The binder covered a surface made of a helix, where small nonpolar side chains lie between charged ones, and the neighboring loops, which offer aliphatic and aromatic side chains and exposed backbone. That surface belongs to a lipocalin/cytosolic fatty-acid binding domain-containing protein from Homalodisca.

Target sequence: MVSSALFCLFLVPYVLTDDVCDLCPGTIPLQRVPSTGVGTWWTVLATNTSSGQCGIRNNQPPCECTGFQINCNLHQSYIPDYNVTVFGYNTKTYVYERKQAELSLVDEYQPWAIFNFKDKSSGSTTVMSALDTDDHKTFIIFYLCGVTTAEGEPIVIVVAKSKDGLSSESQERVDAVLKANNICKDKLVAFNTSECADI

The starting design was an 85-residue minibinder: GITIEERPLSSGNLIIAYRDSNGSAMAFFYDKKDDSVTGNPASKFISDAALDAMLAKVEDPKVQEKMRAEYEKLKAQYEAYKARQ

Computed backbone of the complex, before any changes:
């Protein structure tokens, strides 16, 4: 299944006082487009997390079929800001749990896809980078900046546009980008999303 | 230490990354279909000598040339940002 992706672009003039990568230390983001892709994105590979409501921060039983539903703000032809539904299916209650969030550029002039990820109910904010994507066609690699598991592992979320997961070509690219960013793939959990109910 | 890691992909695409112990890092992605390079530093650009060492691992001299051009473009953009401060 292929859904239309609404691509949001932002013109980035310059960064005032900080080195660009200081916003997400330790990473080398390979894409310089300060945007992310719209649509429904399914978690296929991620750091093991089990905190709270089912979603990208809780992907362990009884949670499954986690991801993002990302939409542009409708008032602009280019979109630095996104409304996001973080979702995950709860196998004990048979419903998708949903949490509303916002992605907005940390610095509107930055040349990288680095966002404030704001939970709308709590107001909590985490910095999130999109390390790489194939122009929002099949995958996005998200990285939580400055946040680790209790074991000290980075929190990484690889999402796919298709419930069938990543092609071998996309998987190769994802593996290479994780390696370039010193992310140990063996510490990540893979998820089969092919049977996930539509959200 | 210094690590330089080149990873050719089955598509013909290429990722190459450099890291050192001083916080300098850089990576390039070569897209064979588009014959294009994108790249980014981490928080600090690598030196010209480090770039030379990095690109020496790239087999195709036309790809090397594209990566060097991208490096110079990024460096100029960054220097322009710093000059405005």
């Amino acid at each position: 299944m292929v859904s239309s992706a609404l691509f949001c672009l932002f013109l980035v003039p310059y960064v005032l006082t900080d080195d660009v990568c200081d916003l997400c230390p330790g990473t080398i983001p390979l894409q310089r487009v300060p945007s992310t892709g719209v649509g429904t994105w399914w978690t296929v590979l991620a750091t093991n997390t089990s905190s709270g409501q089912c979603g990208i921060r809780n992907n362990q039983p009884p949670c499954e079929c986690t991801g993002f539903q990302i939409n542009c703000n409708l008032h602009q032809s280019y979109i630095p800001d996104y409304n996001v539904t973080v979702f995950g299916y709860n196998t004990k209650t048979y419903v998708y749990e949903r949490k509303q969030a916002e992605l907005s550029l940390v610095d509107e002039y930055q040349p990288w896809a680095i966002f404030n990820f704001k939970d709308k109910s709590s107001g909590s904010t985490t910095v999130m980078s999109a390390l790489d994507t194939d122009d929002h066609k099949t995958f996005i690699i998200f990285y939580l900046c400055g946040v680790t598991t209790a074991e000290g592992e980075p929190i990484v979320i690889v999402v796919a546009k298709s419930k069938d997961g990543l092609s071998s070509e996309s998987q190769e690219r994802v593996d290479a980008v994780l390696k370039a960013n010193n992310i140990c793939k063996d510490k990540l959990v893979a998820f089969n999303t092919s049977e996930c109910a539509d959200i | 230490g210094i690590t330089i890691e080149e990873r050719p992909l089955s598509s013909g695409n290429l990722i190459i990354a450099y890291r050192d112990s001083n916080g300098s890092a850089m990576a390039f992605f070569y897209d064979k279909k588009d014959d294009s390079v994108t790249g980014n530093p981490a928080s600090k650009f690598i030196s010209d000598a480090a770039l030379d060492a990095m690109l020496a691992k790239v087999e195709d001299p036309k790809v090397q040339e594209k990566m060097r051009a991208e490096y110079e473009k990024l460096k100029a953009q960054y220097e322009a940002y710093k000059a405005r401060q």

All structures and outcomes here were computed, and none was measured in an experiment.

At the start, the binder's first two strands lay against the target helix, with Leu9 on target Glu172 and Arg173 and Ile15 on target Ala176 and Val177. Its third and fourth strands reached the target loops around Ile28, Pro29 and Trp112.

The first mutant changed glutamate 5 to tyrosine and arginine 19 to leucine, and was expected to be a far weaker binder than the start. Glu5 had formed a salt bridge with target Lys179, while Arg19 had hydrogen-bonded to the backbone of target Gly26 and Ala180. The mutant could not be placed reliably, but tyrosine lacks the charge for the bridge and leucine's side chain cannot donate hydrogen bonds.

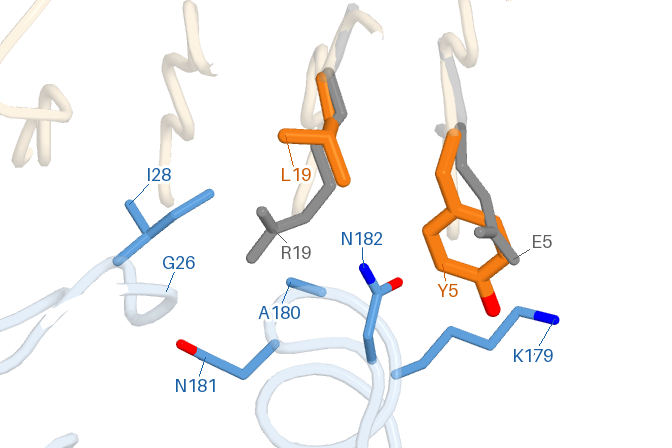
Glutamate 5 to tyrosine and arginine 19 to leucine, overlaid on the earlier pose near target Gly26, Lys179 and Ala180, with old side chains gray, new ones orange and target residues blue. Here and below, any dashes link polar atoms that lie close in one sampled model; the discussion ignores those that don't recur across predictions.

Changing leucine 9 to valine and glutamine 85 to tyrosine greatly reduced predicted binding. Leu9 had rested against target Glu172 and Arg173, whereas Gln85, at the binder's C-terminus, had no lasting contact. Valine may be too short to reach the aliphatic stems of those charged residues, though no dependable complex emerged to show it.

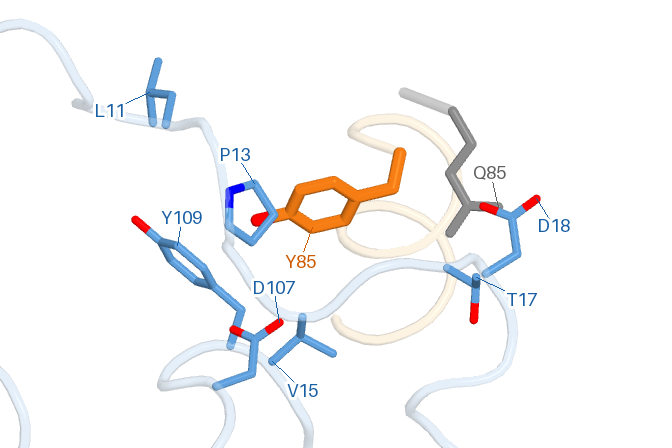
Glutamine 85 to tyrosine, shown with target Val15, Thr17, Asp107 and Tyr109.

A mutant combining arginine 7 to threonine with asparagine 13 to serine scored above the start and became the running best. Thr7, on the first strand, sat against target Ala176 as arginine had, and Ser13, on the second, gave up a marginal contact with target Glu169. Elsewhere, binder Pro41 and Arg84 gained hydrogen bonds to target Trp112 and Tyr109, respectively. Threonine suits a strand and removes a positive charge near target Lys179, which may have helped, but neither mutation was tried alone.

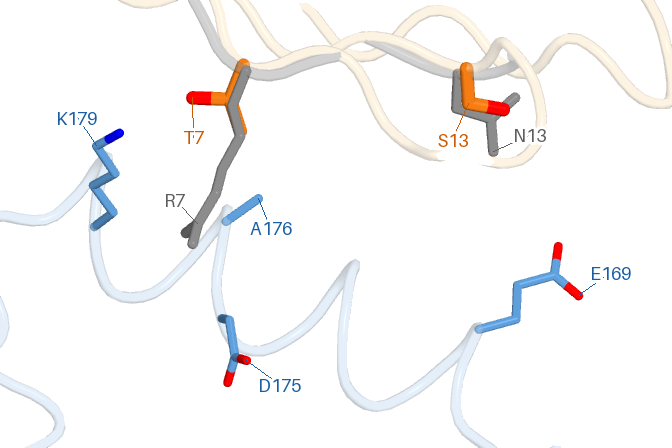
Arginine 7 to threonine and asparagine 13 to serine, with target Glu169, Ala176 and Lys179.

On that background, leucine 9 to glutamate with isoleucine 15 to lysine was computed to be highly unfavorable. Both original side chains had lain on the target helix, Leu9 at Glu172 and Arg173 and Ile15 at Ala176. The new binding arrangement was uncertain. Plausibly, glutamate was repelled by target Glu172, and lysine was costly to bury against a nonpolar patch.

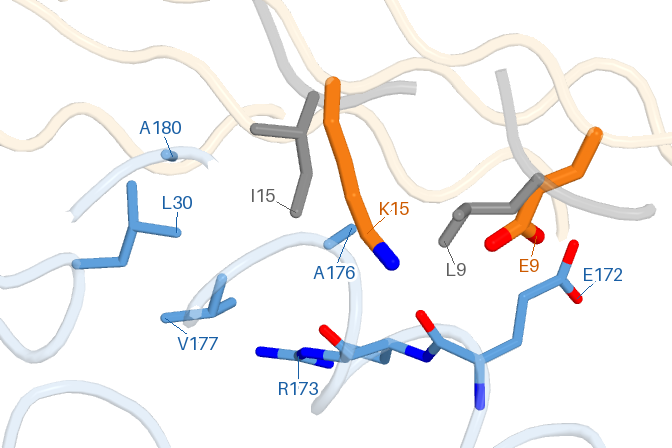
Leucine 9 to glutamate and isoleucine 15 to lysine, overlaid on the earlier pose beside target Glu172, Arg173, Ala176 and Val177.

Threonine 7 to glutamate, paired with arginine 19 to threonine, was predicted to be harmful. Glu7 left target Ala176 and formed a salt bridge with target Lys179, but binder Glu5 lost its own bridge to that lysine, so one ion pair merely replaced another. Thr19 still touched target Ile28 but lacked arginine's hydrogen bonds to the target backbone, presumably being too short.

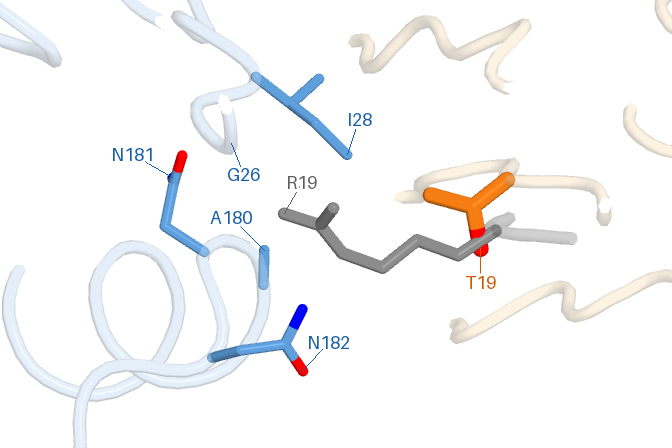
Arginine 19 to threonine, with target Gly26, Ile28 and Ala180.

With arginine 19 to isoleucine and leucine 74 to tyrosine, the design scored far below the running best. Ile19 kept none of arginine's contacts. Tyr74, on the binder's second helix, found target Val20 and Arg32, and other binder residues also gained contacts with Val20, but binder Pro41 lost its hold on target Trp112. The added packing apparently could not offset the losses.

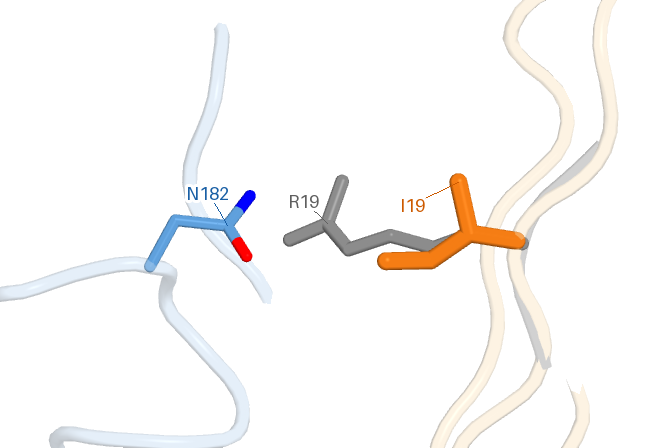
Arginine 19 to isoleucine near target Asn182, with the earlier binder overlaid on the new pose.

Predicted binding was reduced by phenylalanine 29 to lysine together with asparagine 40 to phenylalanine. On the third strand, Phe29 had leaned on target Arg173. Lysine reached target Asp132 and the backbone of Leu30, but also brought a positive charge close to that arginine, which may have outweighed those bonds. On the fourth strand, Phe40 kept target Leu30 and traded Ile28 and Pro29 for Gln31 and Arg32.

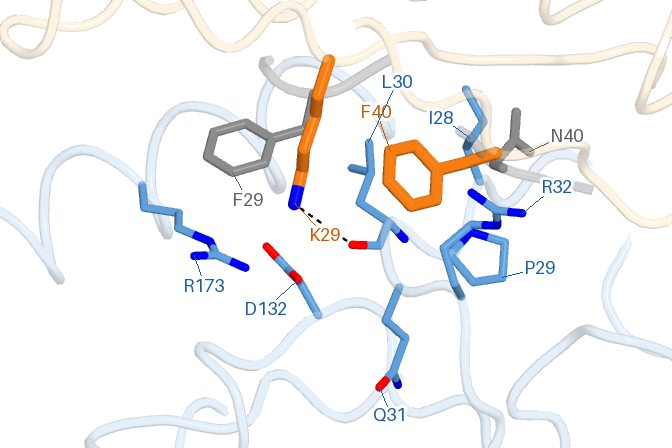
Phenylalanine 29 to lysine and asparagine 40 to phenylalanine, with target Leu30, Arg32, Asp132 and Arg173.

The mutant carrying leucine 9 to alanine and proline 41 to methionine was expected to be a weaker binder. Ala9 only grazed target Glu172 and no longer met Arg173. Met41, on the fourth strand, brushed target Thr27, Ile28 and Trp112, without the packing and backbone hydrogen bond that proline had made with the tryptophan. Both sites loosened, and either could account for the result.

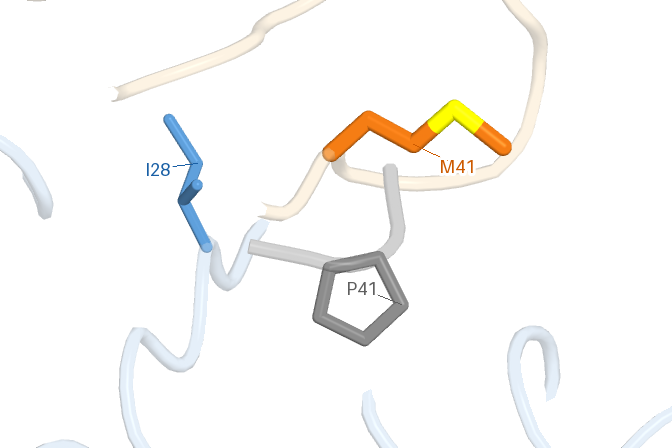
Proline 41 to methionine near target Ile28, with the earlier binder overlaid on the new pose.

Leucine 9 to isoleucine plus arginine 19 to alanine was computed to be unfavorable. Ile9 preserved the packing against target Glu172 and Arg173, while Ala19 lost touch with the target. Binder Leu14 replaced Thr7 and Ile15 on target Ala176, and the salt bridge from binder Glu5 disappeared, suggesting that the strands had shifted. The missing arginine is a plausible cause, although isoleucine's different branching may have contributed.

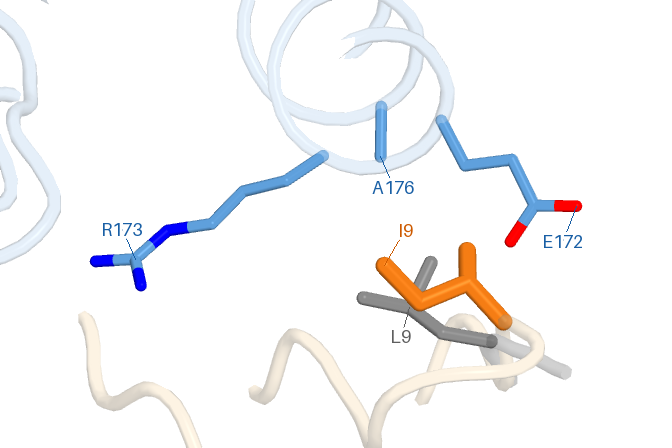
Leucine 9 to isoleucine, with target Glu172, Arg173 and Ala176.

Mutating leucine 9 to tyrosine and serine 10 to arginine was predicted to be very harmful. Tyr9 met the same target residues as leucine. Ser10, in the loop after the first strand, had hydrogen-bonded to target Glu172 through both backbone and side chain, whereas Arg10 simply lay against target Glu169. A small, well-placed hydroxyl may serve this acidic spot better than a long cation, though tyrosine's bulk could also have mattered.

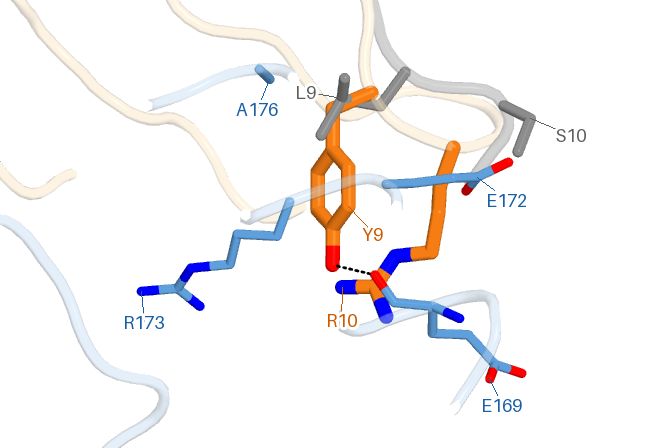
Leucine 9 to tyrosine and serine 10 to arginine near target Glu169, Glu172 and Arg173, with the earlier binder overlaid on the new pose.

Glutamate 5 to aspartate with serine 43 to tyrosine left predicted binding essentially unchanged, and neither mutation was kept. The shorter Asp5 lost the salt bridge to target Lys179, but binder Thr7 picked up a hydrogen bond to that lysine, perhaps compensating. Tyr43, in a loop, rested on target Cys21 just as serine had.

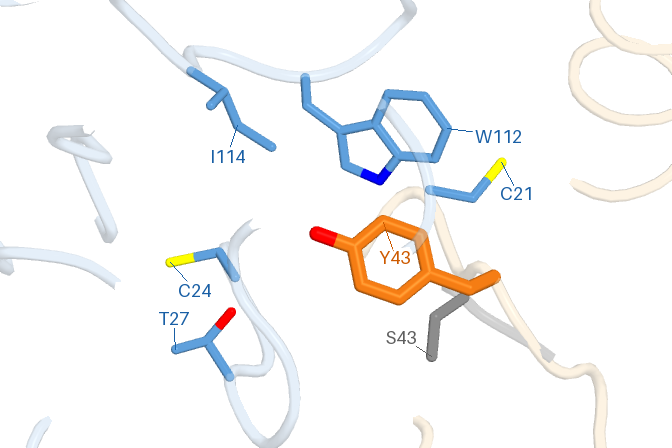
Serine 43 to tyrosine, with target Cys21, Cys24 and Trp112.

When glutamate 5 to aspartate was paired with leucine 9 to lysine, the mutant scored far below the running best. No trustworthy pose showed what became of the contacts with target Lys179, Glu172 and Arg173. Since Asp5 had been tolerated in the preceding mutant, suspicion fell on Lys9, which would put a positive charge beside target Arg173.

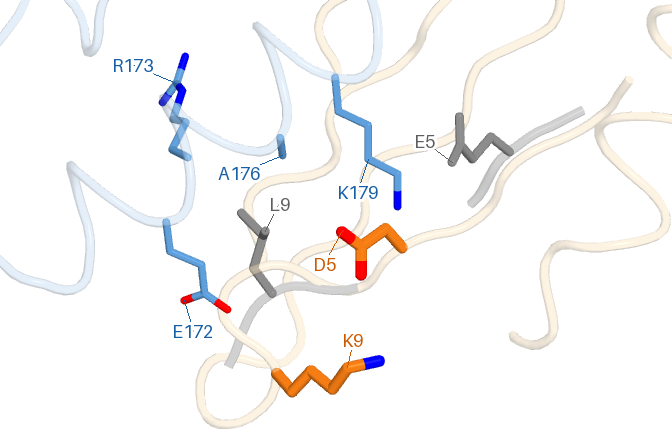
Glutamate 5 to aspartate and leucine 9 to lysine, overlaid on the earlier pose beside target Glu172, Arg173 and Lys179.

Arginine 19 to histidine with phenylalanine 29 to tyrosine was predicted to be helpful, and this mutant became the running best. His19 kept the hydrogen bond to the backbone of target Ala180, releasing Gly26 and Ile28 while bonding to Asn182. Tyr29 retained the ring against target Arg173 and added a hydrogen bond to it. Each mutation preserved an existing interaction and added a polar one, so either or both may have supplied the gain.

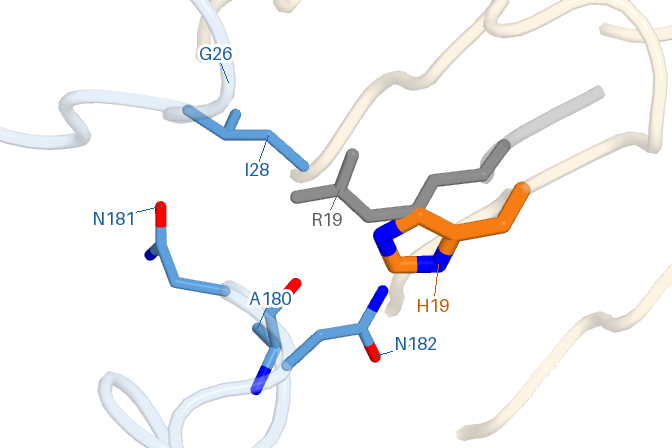
Arginine 19 to histidine, with target Gly26, Ile28, Ala180 and Asn182.

From there, threonine 7 to tryptophan and alanine 17 to threonine sharply reduced predicted binding. Trp7 spread across target Ala176 and Lys179, and binder Glu5 and Ile15 lost their contacts with that lysine and alanine, respectively. On the second strand, Thr17 only skimmed target Ile28 and Ala180, where alanine had sat against Ala180. The larger side chains probably crowded their neighbors off the helix.

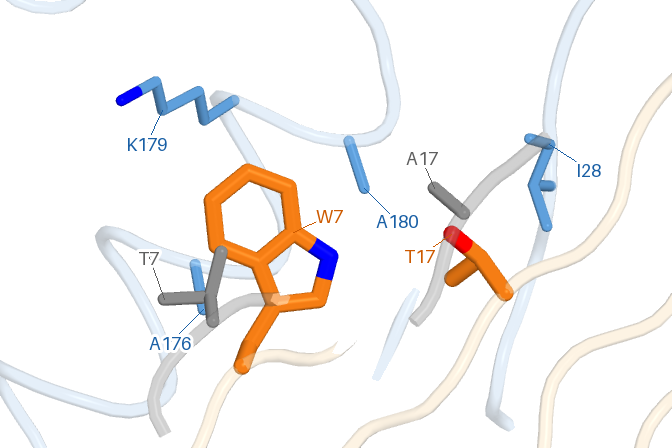
Threonine 7 to tryptophan and alanine 17 to threonine, with target Ile28, Ala176, Lys179 and Ala180.

Isoleucine 15 to tyrosine together with proline 41 to tryptophan was computed to be favorable, and both were carried forward. Tyr15 covered target Ala176 and Val177 and extended to Ala180. Pro41 had been making only glancing contacts in the running best, whereas Trp41 lay against target Pro111 and Trp112 and hydrogen-bonded through its backbone to the latter. The rings may have covered these nonpolar patches more fully. The pose also shifted, however, bringing binder Ser11 and Asp31 near target Glu169 and costing binder Tyr29 its hydrogen bond, so the gain could not be assigned to one contact.

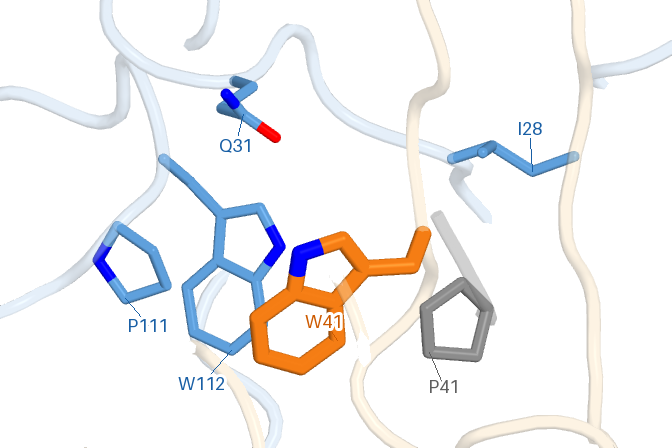
Proline 41 to tryptophan, with target Ile28, Gln31, Pro111 and Trp112.

That mutant was the best overall and was expected to be a far stronger binder than the start, with a confidently modelled interface. It carried Thr7, Ser13, Tyr15, His19, Tyr29 and Trp41.

Final sequence: GITIEETPLSSGSLYIAYHDSNGSAMAFYYDKKDDSVTGNWASKFISDAALDAMLAKVEDPKVQEKMRAEYEKLKAQYEAYKARQ

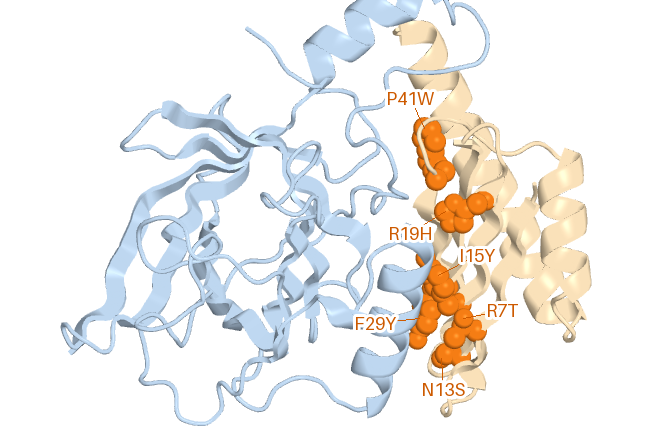
The final complex, with the target pale blue, the binder pale orange and side chains that differ from the start as orange spheres.

The predictions favored a binder that covered the target helix closely while holding the adjacent loops, although every preference was inferred from paired mutations. Along the helix, they favored leucine at binder position 9 against target Glu172 and Arg173, serine at 10 bonding to Glu172, and tyrosine at 15 over target Ala176, Val177 and Ala180. Binder position 19 did best with a donor able to reach the backbone of target Ala180, either histidine or arginine, and position 29 with an aromatic ring on target Arg173. Small side chains suited binder positions 7 and 17, while the salt bridge from position 5 appeared replaceable. On the loops, the favored design set Asn40 against the target backbone and Trp41 and Tyr81 around target Pro111 and Trp112. The predictions argued against shrinking or charging binder position 9, placing lysine at 15 or 29, adding bulk at 10 or 17, putting tryptophan at 7, and leaving position 19 short or nonpolar.